The target is a non-heme iron oxygenase ferredoxin subunit from an unclassified Raineyella.

Target sequence: MPVRQPDRPRDQASLPALRVAPVDALADGSALVVDGTVNGTGVDIAVFRSGGRFYALDDICTHRYASLADGRVGDGWVECPVHAARFSLRTGEALCPPATAPERTHRVELRGDEIWLCPGTPADGGGRTDGRTD

Starting minibinder sequence: QPPLTEAEKFRAYNAIFHYGLRKMIATGSVDRDEQLRLLLRFGFEAEELEAFLRRIRHRAAQHARFGGRLLPQ

A model of the two together, with the target as the first chain:
Amino acid sequence: MPVRQPDRPRDQASLPALRVAPVDALADGSALVVDGTVNGTGVDIAVFRSGGRFYALDDICTHRYASLADGRVGDGWVECPVHAARFSLRTGEALCPPATAPERTHRVELRGDEIWLCPGTPADGGGRTDGRTD
Amino acid sequence: QPPLTEAEKFRAYNAIFHYGLRKMIATGSVDRDEQLRLLLRFGFEAEELEAFLRRIRHRAAQHARFGGRLLPQ
Repeated sequence: MPVRQPDRPRDQASLPALRVAPVDALADGSALVVDGTVNGTGVDIAVFRSGGRFYALDDICTHRYASLADGRVGDGWVECPVHAARFSLRTGEALCPPATAPERTHRVELRGDEIWLCPGTPADGGGRTDGRTD
Repeated sequence: QPPLTEAEKFRAYNAIFHYGLRKMIATGSVDRDEQLRLLLRFGFEAEELEAFLRRIRHRAAQHARFGGRLLPQ
């Protein structure tokens, strides 16, 4: 059964970008979580690094109350640690059962050697992705 | 007493999480039996405890690396 998260705030696109961490502080295959009160959306956001690229999704799996930041990261996907539901890091789409609802994406930018998060701004699925460590 | 709504369960889950996280940061441990009792009290299953404790430990380790920058206060 999918777990329904609360509705997101309507005005999230106006939220300020925030500095998360230096690029080299996040290892490939790892994640950091920016608390919902810190990021302004009210829900935790997980920032992932995979294949030299950075991504951000809402942290709580849409299928179960579980942190995606604790999940296994593969090539372009993350797997929920409870029931192995997988989500695309790029688009947030559920890639296999038991997940059926997508995760929201959030734009990540590299500004110099720093990872920046744009909470509530959907990631540009067809645009720029700046992995500085290939 | 009536079952919690999904919104109430979500709020309870996060409150229990933040309680455990504060204890882990402050003392280096969390009382496993207390956490289980809280989860069960609010309608979660015992099987969820291990993932819940893993989340607490992961976030506490993140806090040790970055301080309060990524958490409130």

All structures and effects described here come from computational prediction, not from measurement.

## Mutant 1: F10I, R55I and R69E

The starting design is the first baseline. Its Phe10 packs against target Tyr65, and its Arg69 lies near the like-charged target Arg19. Binder Arg55 forms a salt bridge with Asp44, rests against Ser67 and makes a backbone hydrogen bond to Asp70.

Together, the substitutions give a large predicted loss. The mutant cannot be placed reliably on the target, so its contacts are unknown. Isoleucine cannot pair with Asp44, which is one plausible cause among the three changes.

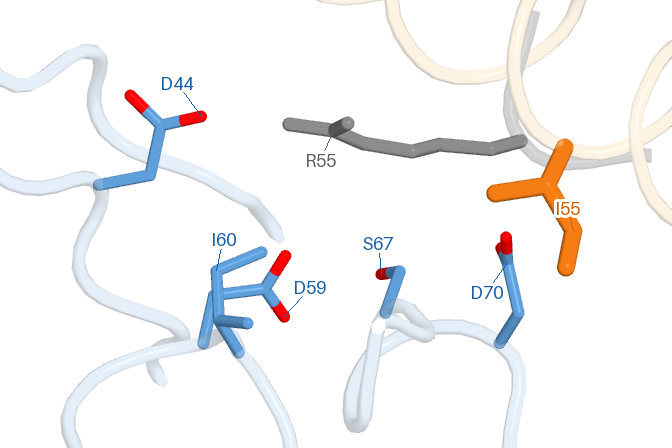
R55I near target Asp44, Ser67 and Asp70, with the old side chain in gray, the new one in orange and target residues in blue. In every panel, a dashed line is a polar contact in that particular model; the discussion ignores those that don't recur across predictions.

## Mutant 2: Q62F

Gln62, in the binder's third helix, packs against target Leu32 and hydrogen bonds to the backbone of Val33, both on a strand.

This single substitution is predicted to weaken binding greatly, and no dependable complex emerges. Phenylalanine might seem a good partner for two hydrophobic residues, but it is bulkier than glutamine and cannot hydrogen bond to their backbone. The site probably needs that polar contact, a slimmer side chain, or both.

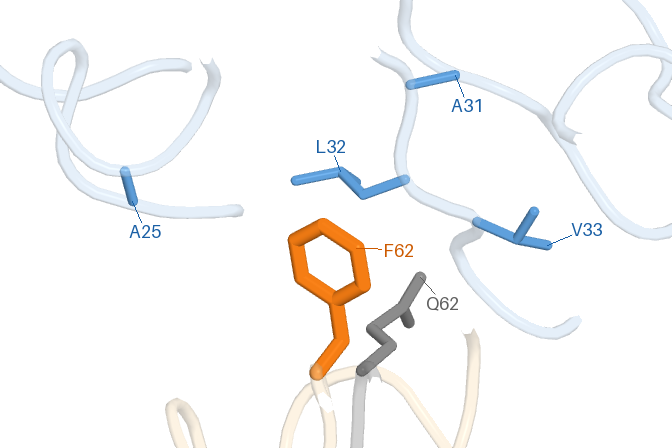
Q62F beside target Leu32 and Val33.

## Mutant 3: F66R

One helical turn farther along, binder Phe66 covers target Ala21, Ala25 and Leu32.

Arginine here is computed to be highly unfavorable, again leaving the binding geometry uncertain. These target side chains offer nothing to offset a charge, so the likely cost is the exchange of a well-fitting ring for a group that prefers water.

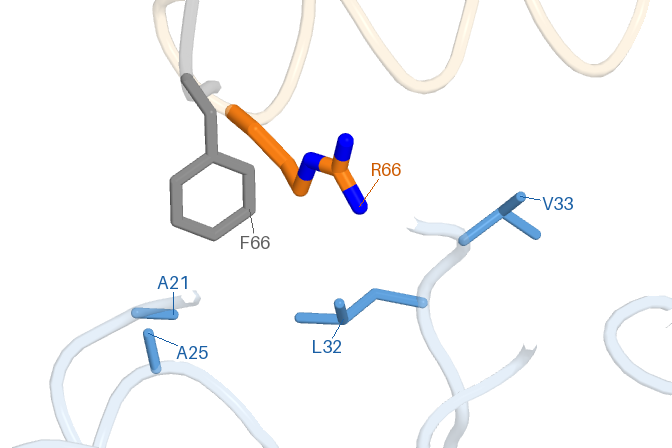
F66R against target Ala21, Ala25 and Leu32.

## Mutant 4: L71N

Leu71, in the binder's C-terminal loop, only grazes target Asp35 and Val38.

The mutant is predicted to bind more tightly and becomes the baseline. Asn71 rests against Asp35, while binder Arg69 gains a hydrogen bond to the backbone of Arg19 and binder Pro72 packs against Val38. A small polar residue may suit the acidic neighbor better than leucine does, letting the loop settle onto the target.

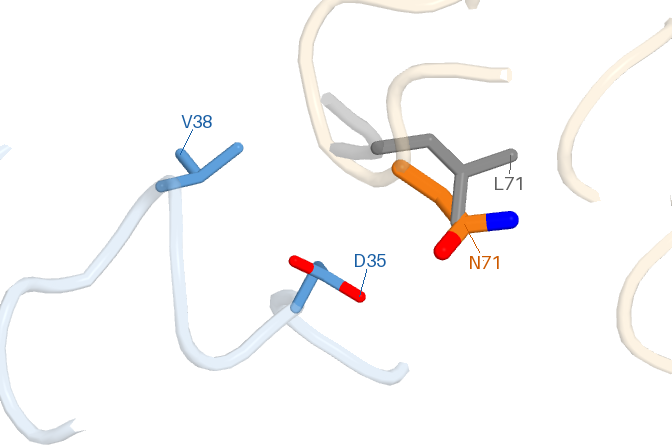
L71N beside target Asp35 and Val38.

## Mutant 5: R55K, R65N and R69Q

Three binder arginines are replaced. Arg55 pairs with target Asp44, Arg65 hydrogen bonds to the backbone of Ala25, and Arg69 now bonds to the backbone of Arg19 and Val20.

The result is a large predicted loss. Lys55 keeps the Ser67 and Asp70 contacts but lacks the salt bridge, despite its positive charge. Asn65 has no lasting contact, and Gln69 merely brushes Arg19 and Val38. Arginine's reach and multiple hydrogen bond donors probably matter, though the loss cannot be divided among the positions.

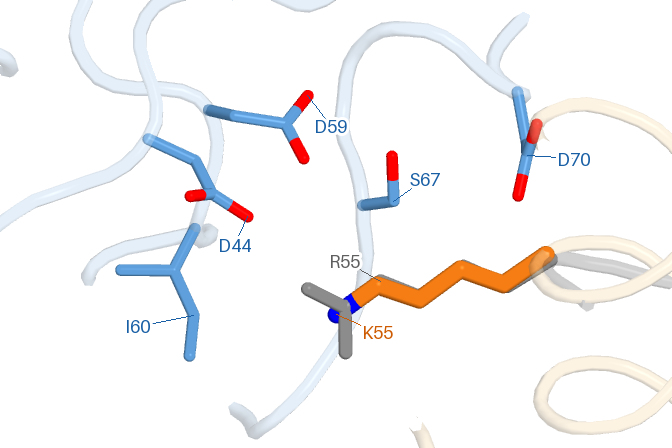
R55K near target Asp44, Ser67 and Asp70.

## Mutant 6: A51R, F66D and L70V

Binder Ala51 lies just within reach of target Asp70 and Val82, and Phe66 covers the patch around Leu32. Binder Leu70 packs against Val20 and shares a backbone hydrogen bond with Asp35.

This combination is expected to be a far weaker binder, and it has no reliable placement on the target. Aspartate puts a charge on the hydrophobic patch, as arginine did in mutant 3. That could be enough to explain the result, although the other substitutions may contribute.

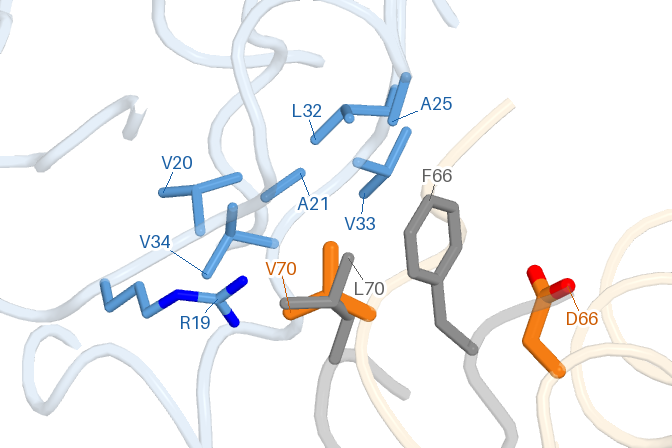
L70V and F66D near target Val20, Ala21, Ala25 and Leu32.

## Mutant 7: E6D, R54Y and R55A

In the baseline, Glu6 hydrogen bonds to target Tyr65, Arg54 lightly touches Asp70 and Pro81, and Arg55 pairs with Asp44.

The set is computed to be unfavorable. The shorter Asp6 loses its hydrogen bond, Ala55 keeps only faint contact with Ser67 and Asp70, and binder His58 slips off Ala69. Tyr54 packs against Asp70, and binder Lys9 and Tyr13 gain packing, but these additions apparently do not repay the lost polar bonds.

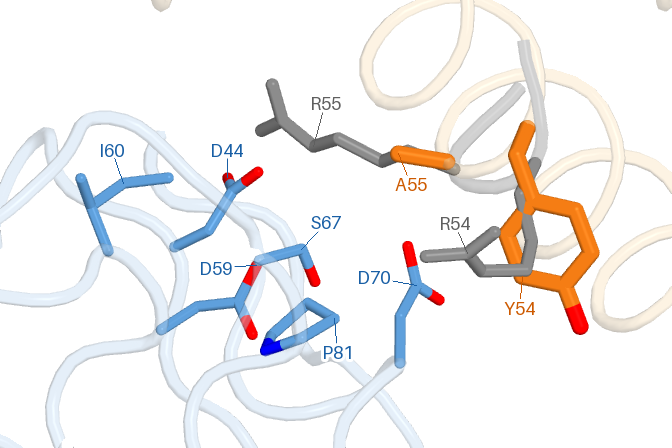
R55A and R54Y near target Asp44, Ser67, Asp70 and Pro81.

## Mutant 8: E48D and H58R

Both positions lie in the binder's third helix. Glu48 forms a salt bridge with target Arg64, while His58 packs against Ala69 and Asp70 and hydrogen bonds to the latter.

The pair is predicted to strengthen binding, and both substitutions enter the baseline. Asp48 preserves the bridge to Arg64. Arg58 keeps the packing, forms a salt bridge with Asp70 and hydrogen bonds to the backbone of Ala31 and Ala69. Its length and charge offer a plausible explanation, although neither substitution is tested alone.

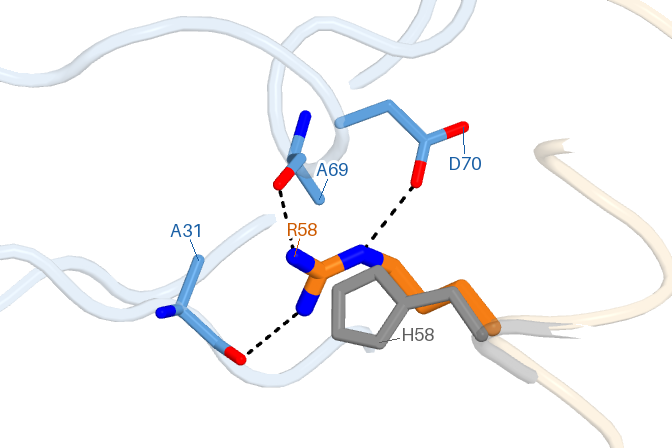
H58R among target Ala31, Ala69 and Asp70.

## Mutant 9: E45K

Glu45 sits in a binder loop and makes only glancing contact with target Arg64.

Reversing its charge is computed to be about neutral, so the baseline stays. Lys45 is just as peripheral, probably too loosely associated with Arg64 for charge to matter. Binder Pro72 loses its packing against Val38, which suggests that this contact is dispensable.

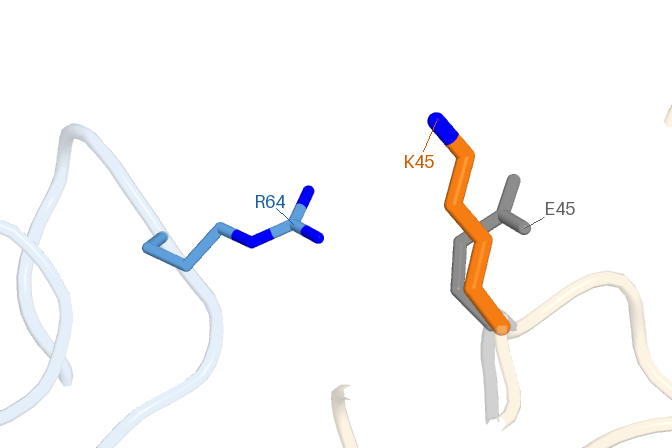
E45K near target Arg64.

## Mutant 10: E6Y and Y13L

Two residues of the binder's first helix that engage target Tyr65 are replaced. Glu6 hydrogen bonds to it, and Tyr13 both packs against it and bonds to its backbone.

The mutant is predicted to bind more weakly. Tyr6 makes no persistent contact, Leu13 keeps only the packing, and binder Phe10 comes away from Tyr65. Binder Phe52 and Arg55 pick up contacts with that residue, but the rearrangement seems a poor substitute for the original hydrogen bonds and aromatic packing.

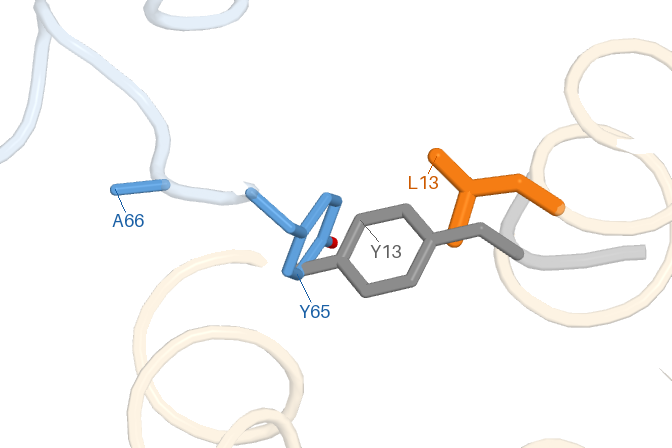
Y13L beside target Tyr65 and Ala66.

## Mutant 11: R65S and L70A

Binder Arg65 reaches the backbone of target Ala25. Binder Leu70 lies against Val20 and makes a backbone hydrogen bond with Asp35.

Shortening both side chains gives a predicted loss. Ser65 no longer holds the target, Ala70 only skims Val33, and binder Arg69 loses its bonds to Arg19 and Val20. Alanine has the same backbone groups as leucine, yet the Asp35 bond also disappears. The leucine side chain may therefore help position the whole loop.

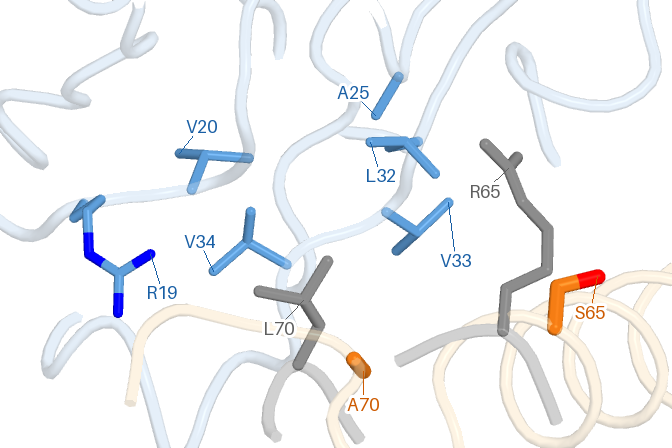
L70A and R65S near target Val20, Ala25 and Val33.

## Mutant 12: T5S

Thr5, near the binder's N terminus, has no sustained contact with the target.

Predicted binding is essentially unchanged, and the substitution is not kept. Ser5 also stays clear of the target, as fits a conservative change outside the interface. Elsewhere, binder His18 gains a hydrogen bond to Asp35 and Pro72 leaves Val38, with no evident net effect.

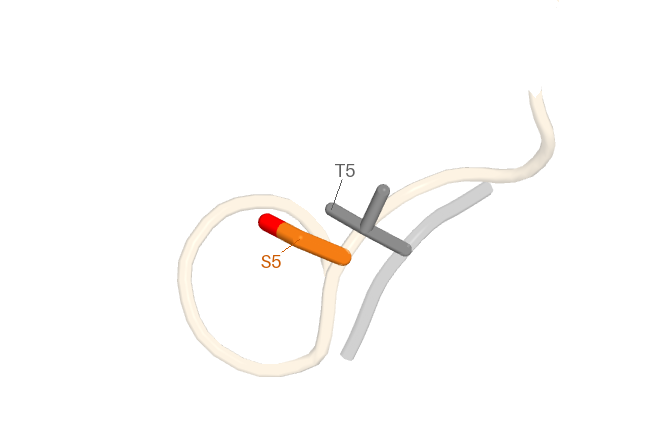
T5S, with no target residue close enough to be drawn.

## Mutant 13: R54A

In the current baseline, binder Arg54 packs against target Asp70 without forming a salt bridge.

Trimming it to alanine is computed to make little difference, and the baseline is retained. Ala54 hardly reaches Asp70, so the arginine's packing seems to add little. By inference, the loss in mutant 7 is unlikely to come from removing Arg54.

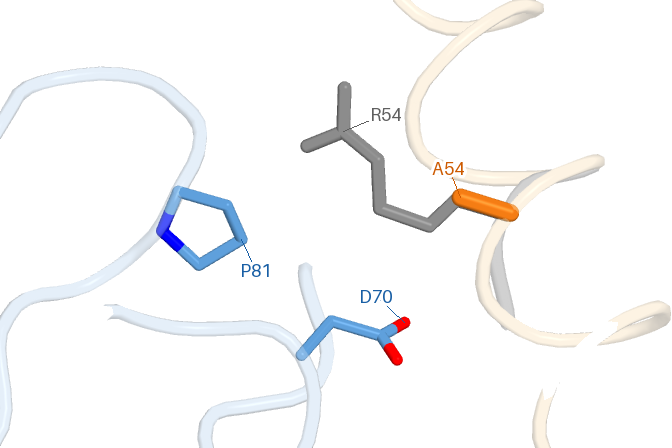
R54A near target Asp70 and Pro81.

## Mutant 14: R54M and R55A

These neighboring binder arginines have different roles: Arg54 leans on target Asp70, while Arg55 pairs with Asp44 and packs against Ser67.

Replacing both is predicted to weaken binding. Met54 still packs against Asp70, but Ala55 retains only its backbone hydrogen bond to that residue. Binder Phe10 also loses Ile60, and Tyr13 loses its bond to Tyr65, despite new contacts from Lys9 and His18. Because Arg54 is expendable in mutant 13, removal of Arg55 is the likelier cause.

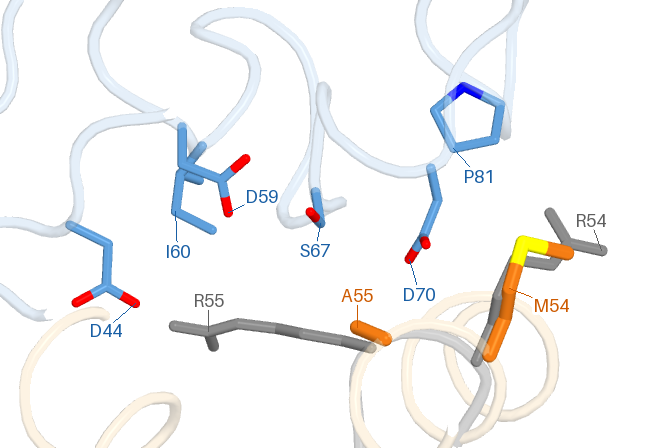
R55A and R54M near target Asp44, Ser67 and Asp70.

## Mutant 15: F10R and F66L

Each of these binder phenylalanines covers a hydrophobic patch. Phe10 now contacts target Val43, Ile60 and Tyr65, and Phe66 contacts Ala21, Ala25 and Leu32.

The double substitution is computed to be strongly unfavorable. Arg10 makes only slight contact with Val43 and Tyr65, while Leu66 keeps Leu32 but misses both alanines. Although their separate effects are unknown, both patches appear better served by a broad aromatic ring.

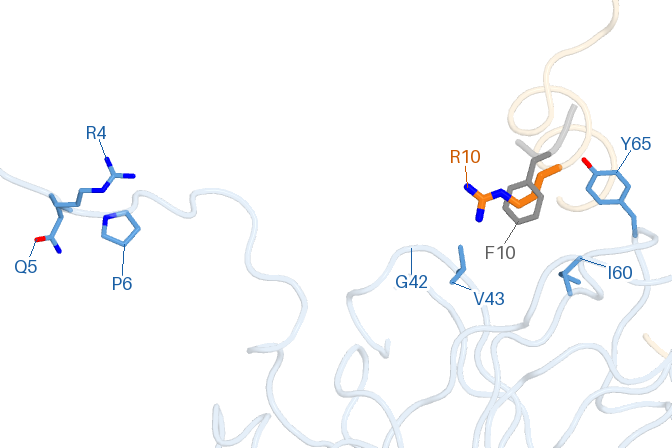
F10R near target Val43, Ile60 and Tyr65.

## Mutant 16: A12V, A15E and R54M

Ala12 and Ala15, in the binder's first helix, have no stable contact with the target. Binder Arg54 packs against target Asp70.

The outcome is a predicted gain, and all three substitutions join the baseline. Val12 and Glu15 remain off the interface, and Met54 takes over the Asp70 packing. Elsewhere in the binder, His18 hydrogen bonds to Asp35, Ala51 packs against Ala66 and Arg55 against Ile60. The helices may sit slightly better, but the substituted residues' own contacts do not explain the gain.

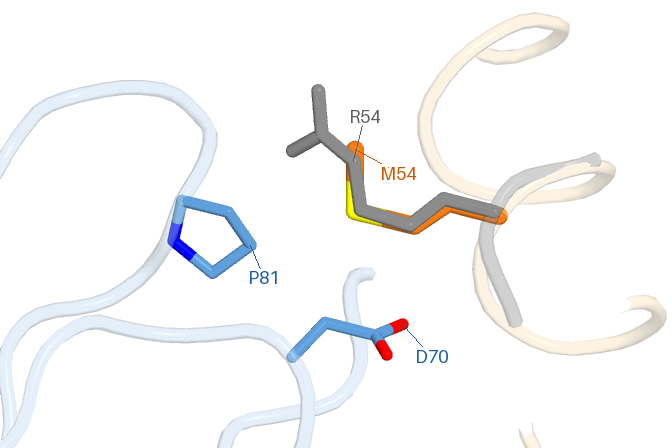
R54M beside target Asp70 and Pro81.

## Mutant 17: R11N and I16R

Neither Arg11 nor Ile16, both in the binder's first helix, touches the target consistently.

The mutant is expected to be a much weaker binder, and no trustworthy complex is obtained. Interface contacts do not account for this. Asparagine is a poor helix former, and arginine may disrupt internal packing at position 16, so damage to the binder's own fold is one possibility.

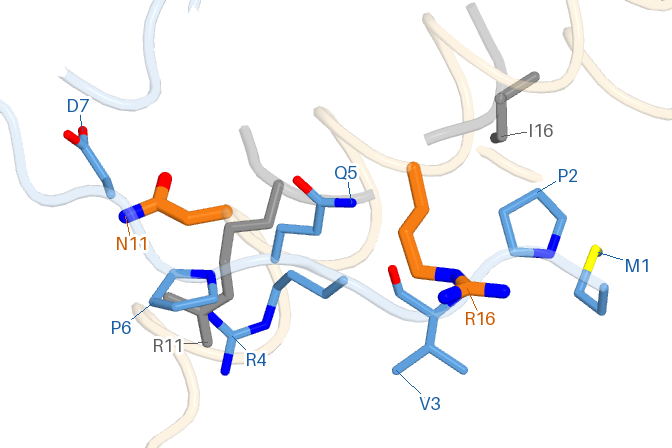
I16R and R11N, with the mutant laid onto the earlier design's pose, near target residues Met1 to Asp7.

## Mutant 18: E15Y and R58V

Binder Glu15 lies outside the interface. Binder Arg58 pairs with target Asp70 and bonds to the backbone of Ala31 and Ala69.

A large loss is predicted. Tyr15 finds no regular partner, and Val58 keeps only the packing against Asp70. Binder Ala51, Phe66 and Leu70 also lose packing. Valine can supply none of arginine's side-chain polar bonds, making position 58 the probable source, in agreement with mutant 8.

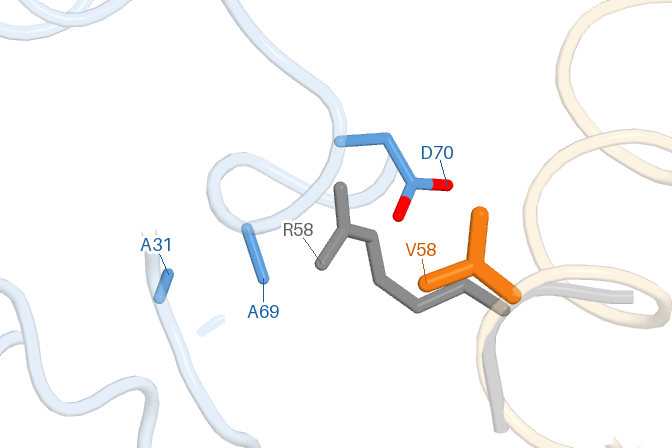
R58V among target Ala31, Ala69 and Asp70.

## Mutant 19: R11Q, Y13F and D48E

Binder Arg11 has no lasting target contact, Tyr13 packs against Tyr65 and bonds to its backbone, and Asp48 pairs with Arg64.

This mutant is predicted to bind more weakly. Gln11 stays off the target, and Phe13 keeps the packing but lacks the hydroxyl needed for the hydrogen bond. Glu48 only brushes Arg64 and Tyr65, and binder Ala51 leaves Ala66. Either lost polar bond could matter, though glutamate does pair with Arg64 in an earlier baseline, so its length alone is not a sufficient explanation.

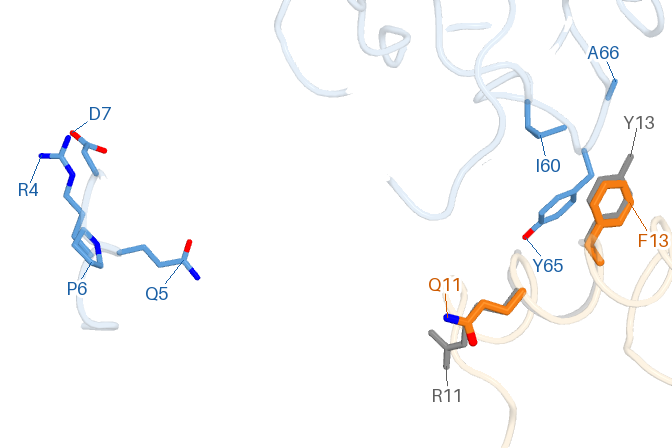
Y13F and R11Q near target Arg4 to Asp7, Ile60 and Tyr65.

## What the target wants from a binder

The best design is mutant 16, which carries A12V, A15E, E48D, R54M, H58R and L71N. It has a confidently modelled interface and is predicted to bind far more tightly than the starting design.

Final sequence: QPPLTEAEKFRVYNEIFHYGLRKMIATGSVDRDEQLRLLLRFGFEAEDLEAFLMRIRRRAAQHARFGGRLNPQ

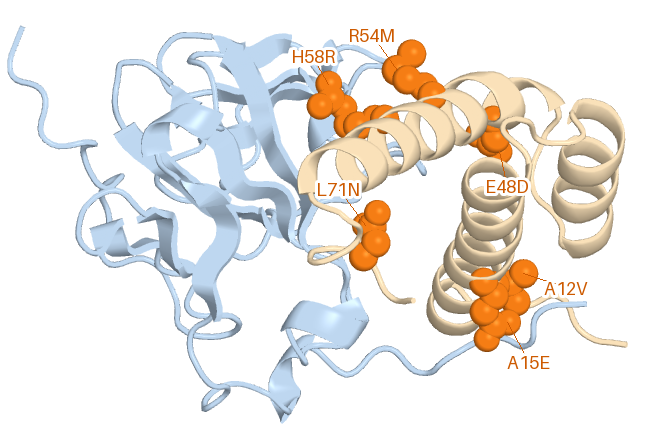
The final complex, with the target in pale blue, the binder in pale orange and the side chains that differ from the start as orange spheres.

The predictions favor aromatic rings on two hydrophobic patches: binder Phe66 over target Ala21, Ala25 and Leu32, and binder Phe10 over Val43, Ile60 and Tyr65. They also favor arginines facing the target's aspartates, with Arg55 at Asp44 and Arg58 at Asp70. Binder Arg59 bridges Asp35 and Asp44 but is never varied. Target Arg64 is met by acidic residues at binder positions 47 and 48.

Exposed target backbone appears to call for hydrogen bonding side chains, supplied by binder Tyr13, Gln62, Arg65 and Arg69. In the C-terminal loop, the predictions favor leucine at position 70 and asparagine at 71. Positions 5, 45 and 54 tolerate the single substitutions tried.

The clearest changes to avoid, each computed to be highly unfavorable on its own, are a positive charge at binder position 66 and phenylalanine in place of Gln62. Evidence from combined substitutions also argues against replacing Arg55 or Arg58, removing the Tyr13 hydroxyl, or assuming that a residue outside the interface is free to change.